# Designing a minibinder against Ogataea ATG10

The target was the ubiquitin-like-conjugating enzyme ATG10 from Ogataea.

Target sequence: MKENVFENNVAQLAHYIRHKCTNVRTERTVIFALACRDNIQLEIVVFYHQTYAAPLLTFRIWQLQVSDDIETRRLVFDQTLIDKLVTRNGSLRVDRRVDPAITLVDHPVLGKPFYQLHPCQSAQLLEDVALQGPESLEFWWNFYSSVLI

Starting binder sequence: PNERLLELLFFMLENNNGRQFLKLLAKILKKLKDKNIPEEAYEMLLEELIEKMESDDDDDDIDEEEWEELIKDLKEFYKEVKEKWEKQ

Here is the predicted structure of the unmutated complex.
């Protein structure tokens, strides 16, 4: 996907993201969002990666705890929790060939540790062949968000 | 490689709802018609998409007349696909 397709359609992409996420905000061309599932909260950051020449979905995991009516959260880096999350969405059962790899990286924009969903070649092929403009972003968001949410 | 694309589309169909997305998926499938694609899997995907579109009851972005026409058009497309492959 070309950078100008992403940059010109950040508002439309934020609209798609609000269907599954809360607290959606945009700073320049970076989109921040939260998604809650069970006792965890996903802190999602979407941006365009120059080297991959593609948008990336990156995230951190907060574990929510409620004790005596007080909600607290703790940042967690735990591969077992990620494996549970991906397995619950059925993404491993449906297609081992299309599951994006998830790795822990220094975030290129934020400079903090985040998990990163790597671009999937099959999804990029569909984006290039079948879709143009904001439709490519809608497909992109639905594919990668379905891995986690 | 085309088998992987169909598997991805099955994943998308199973994990997403809403008329706007199902309309997008129909557009993708139509553009894939003349690619080198496993016939049986492609037909199954079209059938499942049509069934899901017929059972989908919630989307404020597409009115009912437009939605019914999209379903009718996709059913006609499905018939054309089946006829083409029967001639091979």
């Amino acid at each position: 996907m070309k950078e100008n397709v992403f940059e010109n359609n950040v508002a439309q992409l934020a609209h798609y993201i609000r269907h599954k996420c809360t607290n959606v905000r945009t700073e320049r061309t970076v989109i921040f969002a939260l998604a809650c599932r069970d006792n965890i909260q996903l802190e999602i950051v979407v941006f365009y990666h120059q080297t991959y020449a593609a948008p990336l979905l990156t995230f951190r995991i907060w574990q929510l705890q409620v004790s005596d009516d007080i909600e607290t959260r703790r940042l967690v880096f735990d591969q077992t929790l990620i494996d549970k999350l991906v397995t619950r969405n059925g993404s491993l059962r449906v297609d081992r060939r299309v599951d994006p790899a998830i790795t822990l990286v220094d975030h290129p924009v934020l400079g903090k540790p985040f998990y990163q969903l790597h671009p999937c070649q099959s999804a990029q092929l569909l984006e290039d062949v079948a879709l143009q403009g904001p439709e490519s972003l809608e497909f992109w968001w639905n594919f990668y968000s379905s891995v986690l949410i | 490689p085309n088998e992987r694309l169909l598997e991805l589309l099955f994943f998308m169909l199973e994990n997403n709802n809403g008329r706007q997305f199902l309309k997008l998926l129909a557009k993708i499938l139509k553009k894939l018609k003349d690619k080198n694609i496993p016939e049986e899997a492609y037909e199954m995907l079209l059938e499942e998409l049509i069934e899901k579109m017929e059972s989908d009851d919630d989307d404020d972005d597409i009115d009912e007349e437009e939605w019914e026409e999209l379903i009718k058009d996709l059913k006609e497309f499905y018939k054309e696909v089946k006829e083409k492959w029967e001639k091979q």

All structures and binding changes described here were predicted by a model, and none was measured.

## Along binder helices 1 and 2

Round 1 made R4Y/E14D/L24F/I28L. Binder Arg4 lay against the like-charged target Arg97, and Glu14 had no steady partner. Leu24 touched target Leu131, Glu135, Glu138 and Phe139, while Ile28 touched Ala130, Leu131 and Phe139. Predicted affinity fell, so the starting design remained the reference for comparison. Tyr4 and Asp14 made new polar contacts, but Phe24 kept only target Glu138 and Phe139, and Leu28 only Leu131. Poorer helix 2 packing may have outweighed the gains.

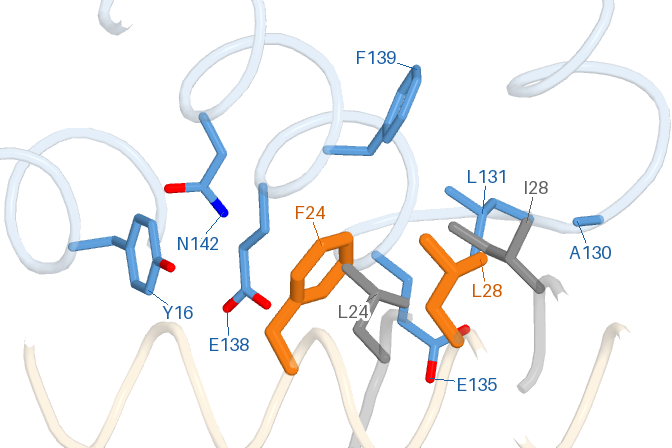
L24F and I28L near target Leu131, Glu135, Glu138 and Phe139, with old side chains gray, new ones orange and target residues blue. Dashes in these pictures mark polar contacts in a single prediction; some don't hold up in repeat predictions, and the text doesn't count them.

Round 2 tried E3D/L5K/N15F/F21M. Binder Glu3 grazed target Arg97, Leu5 rested on Ser122, Leu125 and Leu126, Asn15 brushed Asn89 and Ser146, and Phe21 met Asn142. By the model, this variant was far less likely to bind, and it had no reliable placement. A charged lysine on a leucine patch could have been costly, but no change was isolated.

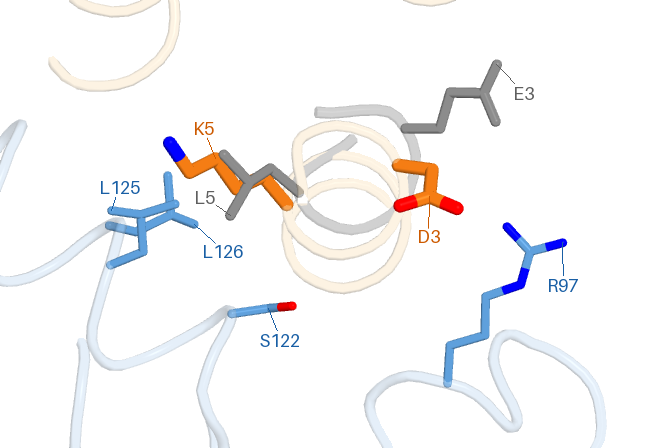
L5K and E3D laid onto the earlier pose, near target Arg97, Ser122, Leu125 and Leu126.

In round 3, L5A/F11M replaced binder Leu5, on that same patch, and Phe11, which contacted target Ser91, Val94, Phe143 and Ser146. Predicted binding was essentially unchanged, and the reference stayed. The binder shifted, with Ala5 skimming target Leu125 and Val129, and Met11 reaching Val98 and Phe143. Repositioning may have compensated for the smaller side chains.

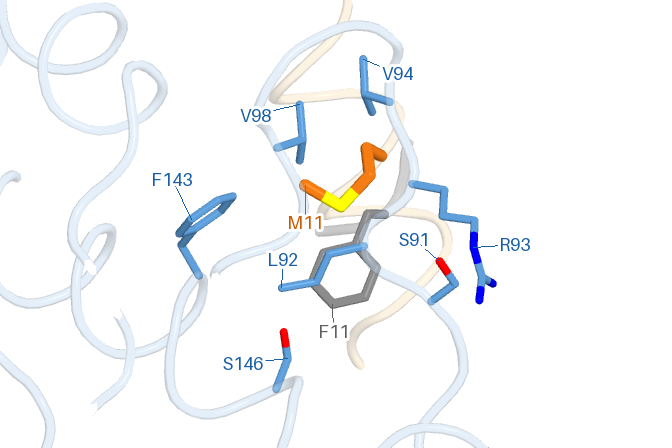
F11M among target Ser91, Val94, Val98, Phe143 and Ser146.

Round 4 introduced E7F/F21Y. Binder Glu7 sat near target Asp95, another acid, and Phe21 lay on Asn142. Predicted binding was weaker. Phe7 covered target Val94, Asp95 and Val98, and Tyr21 retained Asn142, but binder Leu5 and Leu8 lost contacts around target Ser122 to Leu126. Removing a likely repulsion was apparently not enough.

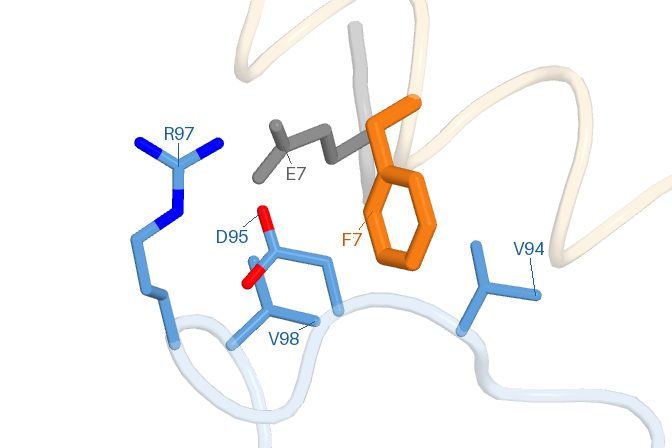
E7F beside target Val94, Asp95 and Val98.

Round 5 paired E7S/I28A, removing the binder's acid near target Asp95 and its isoleucine on Ala130, Leu131 and Phe139. Predicted affinity rose, and this became the reference. In a shifted pose, Ser7 touched target Arg96, Ala28 met Val129 and Phe139, and binder Leu8 reached Leu125. Smaller side chains may have let the helices settle better, with less repulsion, though the credit could not be divided.

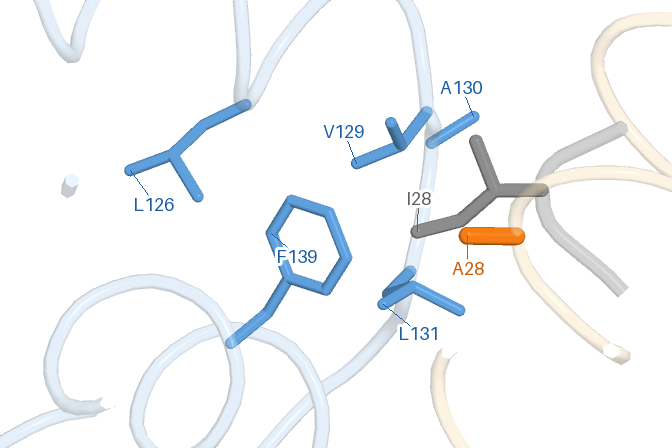
I28A facing target Leu126, Val129, Ala130, Leu131 and Phe139.

Round 6, F10Y/F11Y, added hydroxyls to binder Phe10, on target Val94, and Phe11, now against Val98, Phe143, Ser146 and Val147. Predicted affinity held level, and the pair was not kept. Tyr10 moved to target Arg93, while Tyr11 left Phe143 and hydrogen-bonded to the Ser146 and Val147 backbone. The polar gains perhaps just repaid the lost packing.

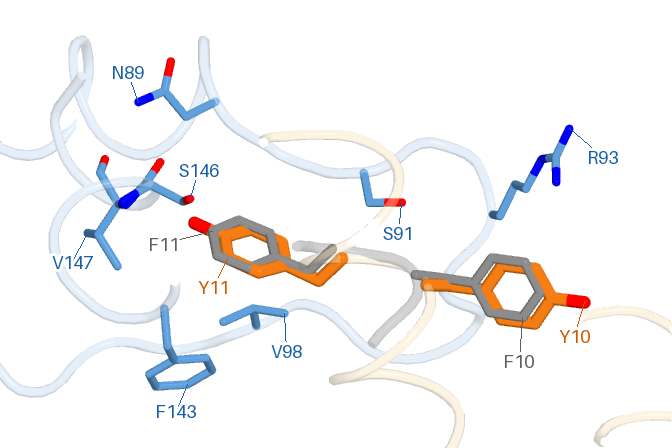
F11Y and F10Y near target Arg93, Val98, Phe143, Ser146 and Val147.

Round 7 combined R4F/E14A/L24F/L25F. Binder Arg4 and Leu25 only grazed target Gln121 and Phe139, respectively. Glu14 hydrogen-bonded to the target Arg93 backbone, and Leu24 held its earlier partners. The model judged binding less likely. Phe4 found target Asp99 and Pro100, but Ala14 and Phe25 made no lasting contact, and Phe24 kept only Glu135. As in round 1, the ring seemed a poorer fit than leucine at position 24.

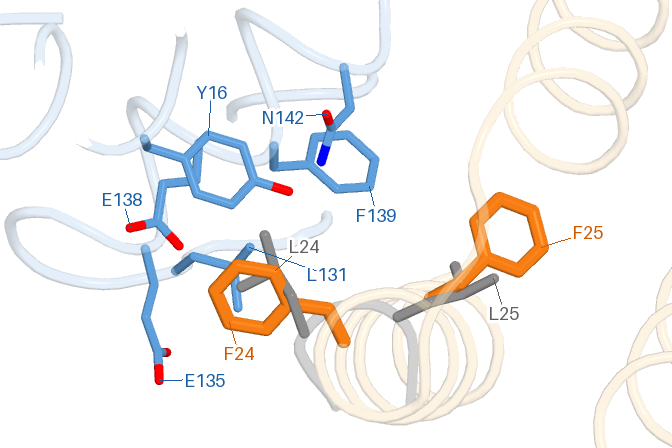
L24F and L25F near target Leu131, Glu135, Glu138 and Phe139.

## The connecting loop and its surroundings

Round 8 made N16Q/L24P. The binder's loop residue Asn16 hydrogen-bonded to target Lys20, Ser146 and the Asn142 backbone, while Leu24 anchored helix 2 around target Phe139. Predicted affinity fell sharply. The binder moved, Gln16 kept only the hydrogen bond to Lys20, and Pro24 hardly reached Phe139. Proline lacks the backbone NH that a helix needs, so distortion may have compounded the lost bonds.

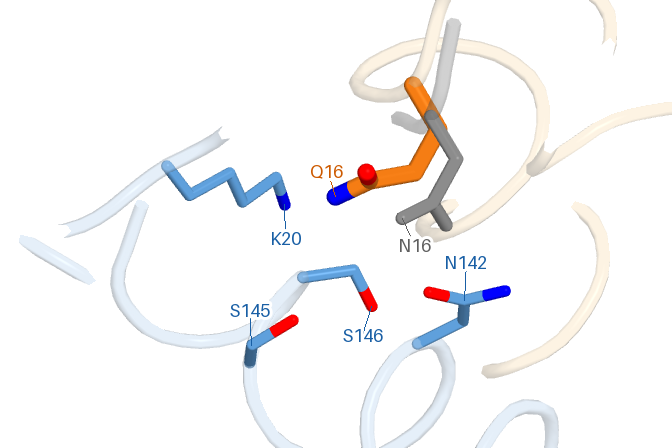
N16Q near target Lys20, Asn142 and Ser146.

In round 9, M12Y/N16W replaced binder Met12, nestled against target Phe139, Asn142 and Phe143, along with the hydrogen-bonding Asn16. Predicted binding was much weaker, and the model could not place the binder with confidence. The large rings probably crowded a snug site, though either could have been responsible.

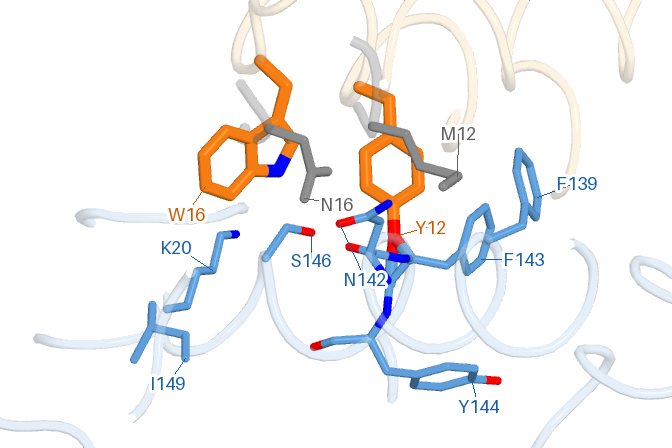
M12Y and N16W near target Lys20, Phe139, Asn142, Phe143 and Ser146.

Round 10 tested M44E in binder helix 3, where the methionine had no regular target contact. Predicted affinity stayed about the same, as did the reference. Glu44 formed a salt bridge with target Arg93, but exposed charge pairs compete with water, which may explain the lack of benefit.

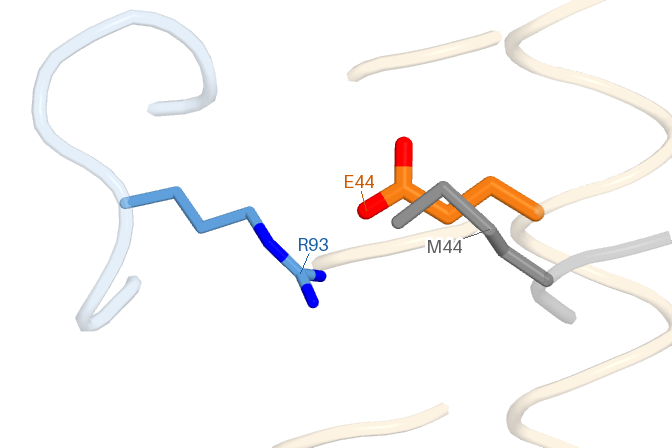
M44E beside target Arg93.

## Packing around target Phe139 and Ser146

Round 11 brought F21M/A28L. Binder Phe21 rested on target Asn142, and Ala28 on Val129 and Phe139. Predicted affinity fell. Met21 added target Phe139, and Leu28 spread across Leu126, Ala130, Leu131 and Phe139. However, the binder shifted and its Asn16 lost the hydrogen bonds to target Lys20 and Ser146. Together with rounds 1 and 5, this suggested that a small residue at position 28 allowed a better overall pose.

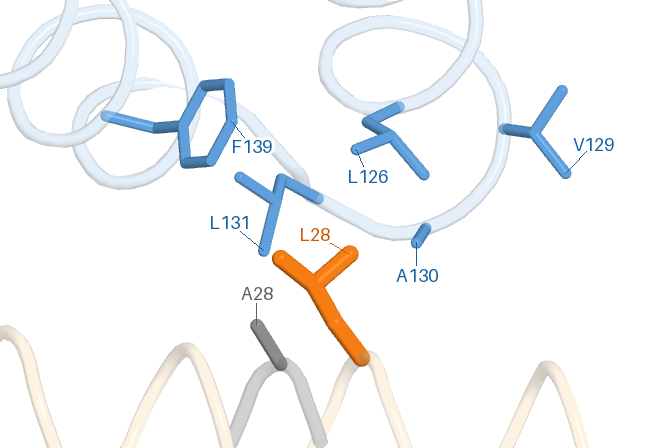
A28L against target Leu126, Ala130, Leu131 and Phe139.

Round 12 changed only L25M, where the binder's leucine just brushed target Phe139. Predicted binding was stronger, and Met25 joined the reference. It now lay against Phe139, plausibly because its flexible, unbranched chain could reach the ring in a way that leucine, or phenylalanine in round 7, had not.

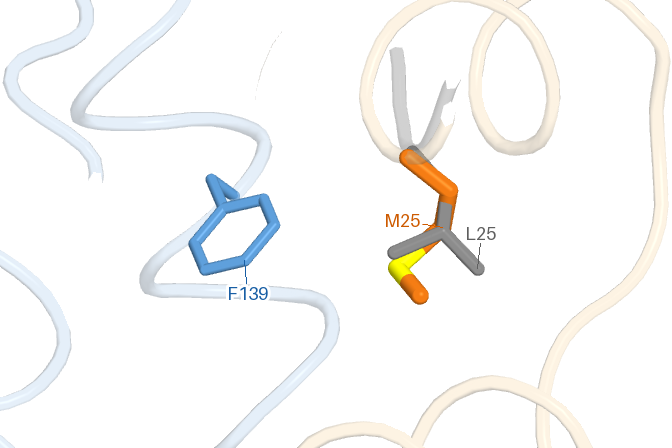
L25M next to target Phe139.

Round 13 was N15L. Binder Asn15 hydrogen-bonded to the target Asn89 backbone and leaned on Ser146. The variant was much less likely to bind, by the model. Leu15 made only glancing contact with target Leu92 and Ser146. Leucine is similar in size but has no amide, so the lost hydrogen bond was the likely cause, consistent with round 2, which included Phe15.

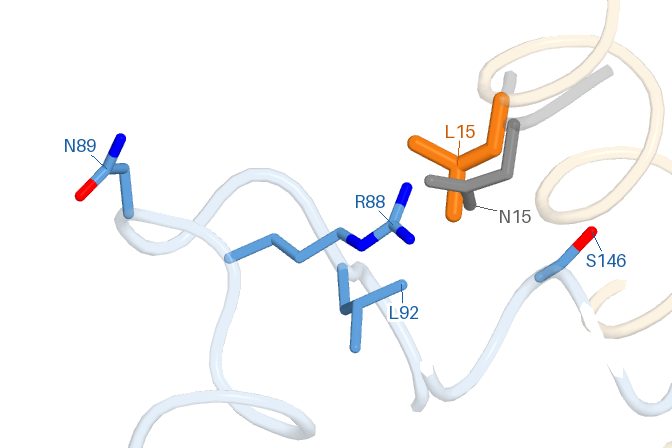
N15L near target Asn89, Leu92 and Ser146.

Round 14 applied L8V/M12I. Binder Leu8 contacted target Val98, Leu125 and Phe143, and Met12 contacted Phe139, Asn142 and Phe143. Predicted affinity showed no clear change, and neither was retained. Val8 and Ile12 kept the same partners, suggesting that this patch tolerated modest aliphatic swaps.

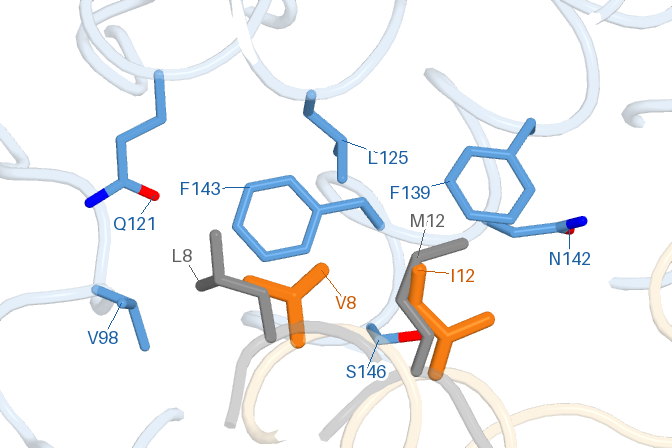
M12I and L8V against target Val98, Leu125, Phe139, Asn142 and Phe143.

## Target Phe143 and the rim

Round 15 made L8H/G18N/K23Y/L74I. Binder Leu8 sat on target Val98, Leu125 and Phe143, whereas Gly18, Lys23 and Leu74 had no steady partners. Predicted affinity rose, and all four changes entered the reference. His8 lay against target Phe143 and hydrogen-bonded to its backbone, while Asn18 hydrogen-bonded to Tyr16 and touched His19. Tyr23 grazed target Glu135, and Ile74 stayed out of contact. The new hydrogen bonds may have driven the gain, even though binder Asn16 lost its bonds to target Asn142 and Ser146.

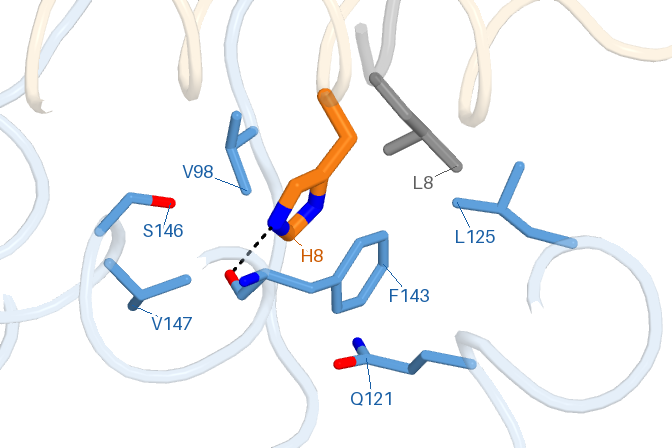
L8H near target Val98, Leu125, Phe143 and Ser146.

Round 16 tried H8S/M25I/K31F/E51W. Binder His8 bonded to the target Phe143 backbone, Met25 by now had no steady contact, Lys31 touched Val129, and Glu51 formed a salt bridge with Arg93. Predicted binding became far weaker. Ser8 still touched Phe143 but lacked the hydrogen bond, and neither Ile25 nor Trp51 engaged the target. Phe31 covered target Leu125, Leu126, Val129 and Ala130 in a shifted pose. That extra packing apparently could not offset the movement and lost polar contacts.

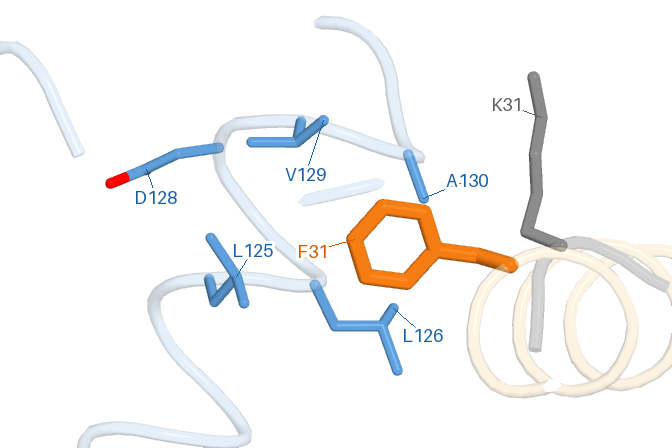
K31F over target Leu125, Leu126, Val129 and Ala130.

Round 17 tested Q20H. Binder Gln20 lay on target Tyr16 and hydrogen-bonded to Glu138. By the model, binding was less likely. His20 kept both interactions, so its own contacts did not explain the result. The stiffer ring may have disturbed binder Asn15 and Asn16, which lost contacts with target Lys20, Ser146 and Asn142.

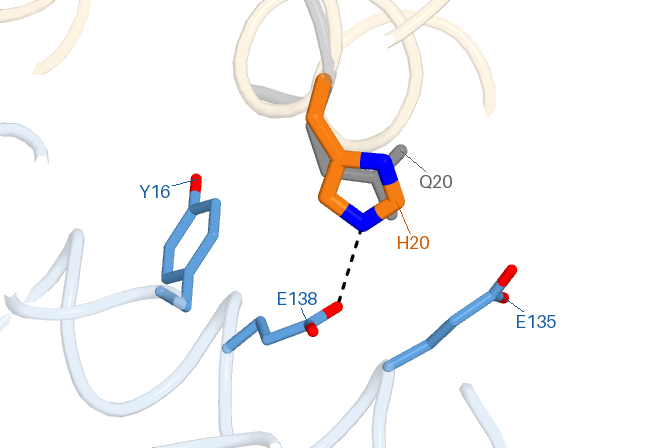
Q20H near target Tyr16, Glu135 and Glu138.

Round 18 made K31N/W85Y. Binder Lys31 touched target Val129, and Trp85 had no steady target contact. Predicted affinity was little changed, leaving the reference in place. Asn31 kept Val129 and hydrogen-bonded to its backbone, while Tyr85 remained uninvolved. Binder Leu24 lost target Phe139, so gains and losses may have cancelled.

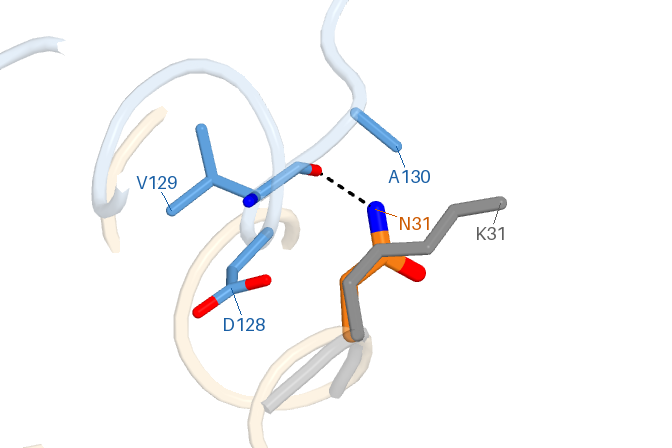
K31N beside target Asp128, Val129 and Ala130.

## The whole interface

The best design came from round 15 and carried E7S/L8H/G18N/K23Y/L25M/I28A/L74I. Its interface was confidently modelled, and its predicted binding was far stronger than that of the starting design.

Final binder sequence: PNERLLSHLFFMLENNNNRQFLYLMAKALKKLKDKNIPEEAYEMLLEELIEKMESDDDDDDIDEEEWEELIKDIKEFYKEVKEKWEKQ

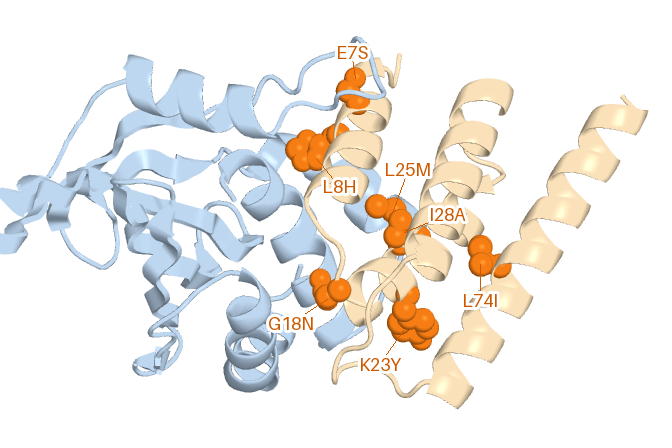
The final complex, with the target pale blue, the binder pale orange and side chains that differ from the start as orange spheres.

The predictions favored a nonpolar core on target Val98, Leu125, Val129, Phe139 and Phe143, supplied by binder Phe11, Met12, Leu24, Ala28 and Leu32. Position 11 tolerated methionine or tyrosine, and position 12 isoleucine. Leucine was preferred at 24, a small side chain at 28 and methionine at 25, although its contact did not persist.

Around that core, the model favored well-placed hydrogen bonds: binder His8 to the target Phe143 backbone, Asn15 to the Asn89 backbone, Asn16 to Lys20, Asn18 to Tyr16 and Gln20 to Glu138. Binder acids at 48 and 51 paired with target Arg93, but adding another brought no predicted benefit.

The clearest changes to avoid, each tested alone, were leucine at binder position 15 and histidine at 20. Large rings at 12, 16, 24 or 31, proline at 24 and lysine at 5 appeared only in combinations with weaker predicted binding, so they were suspect but not individually implicated. Overall, the predictions favored close fit and an intact polar rim over added bulk.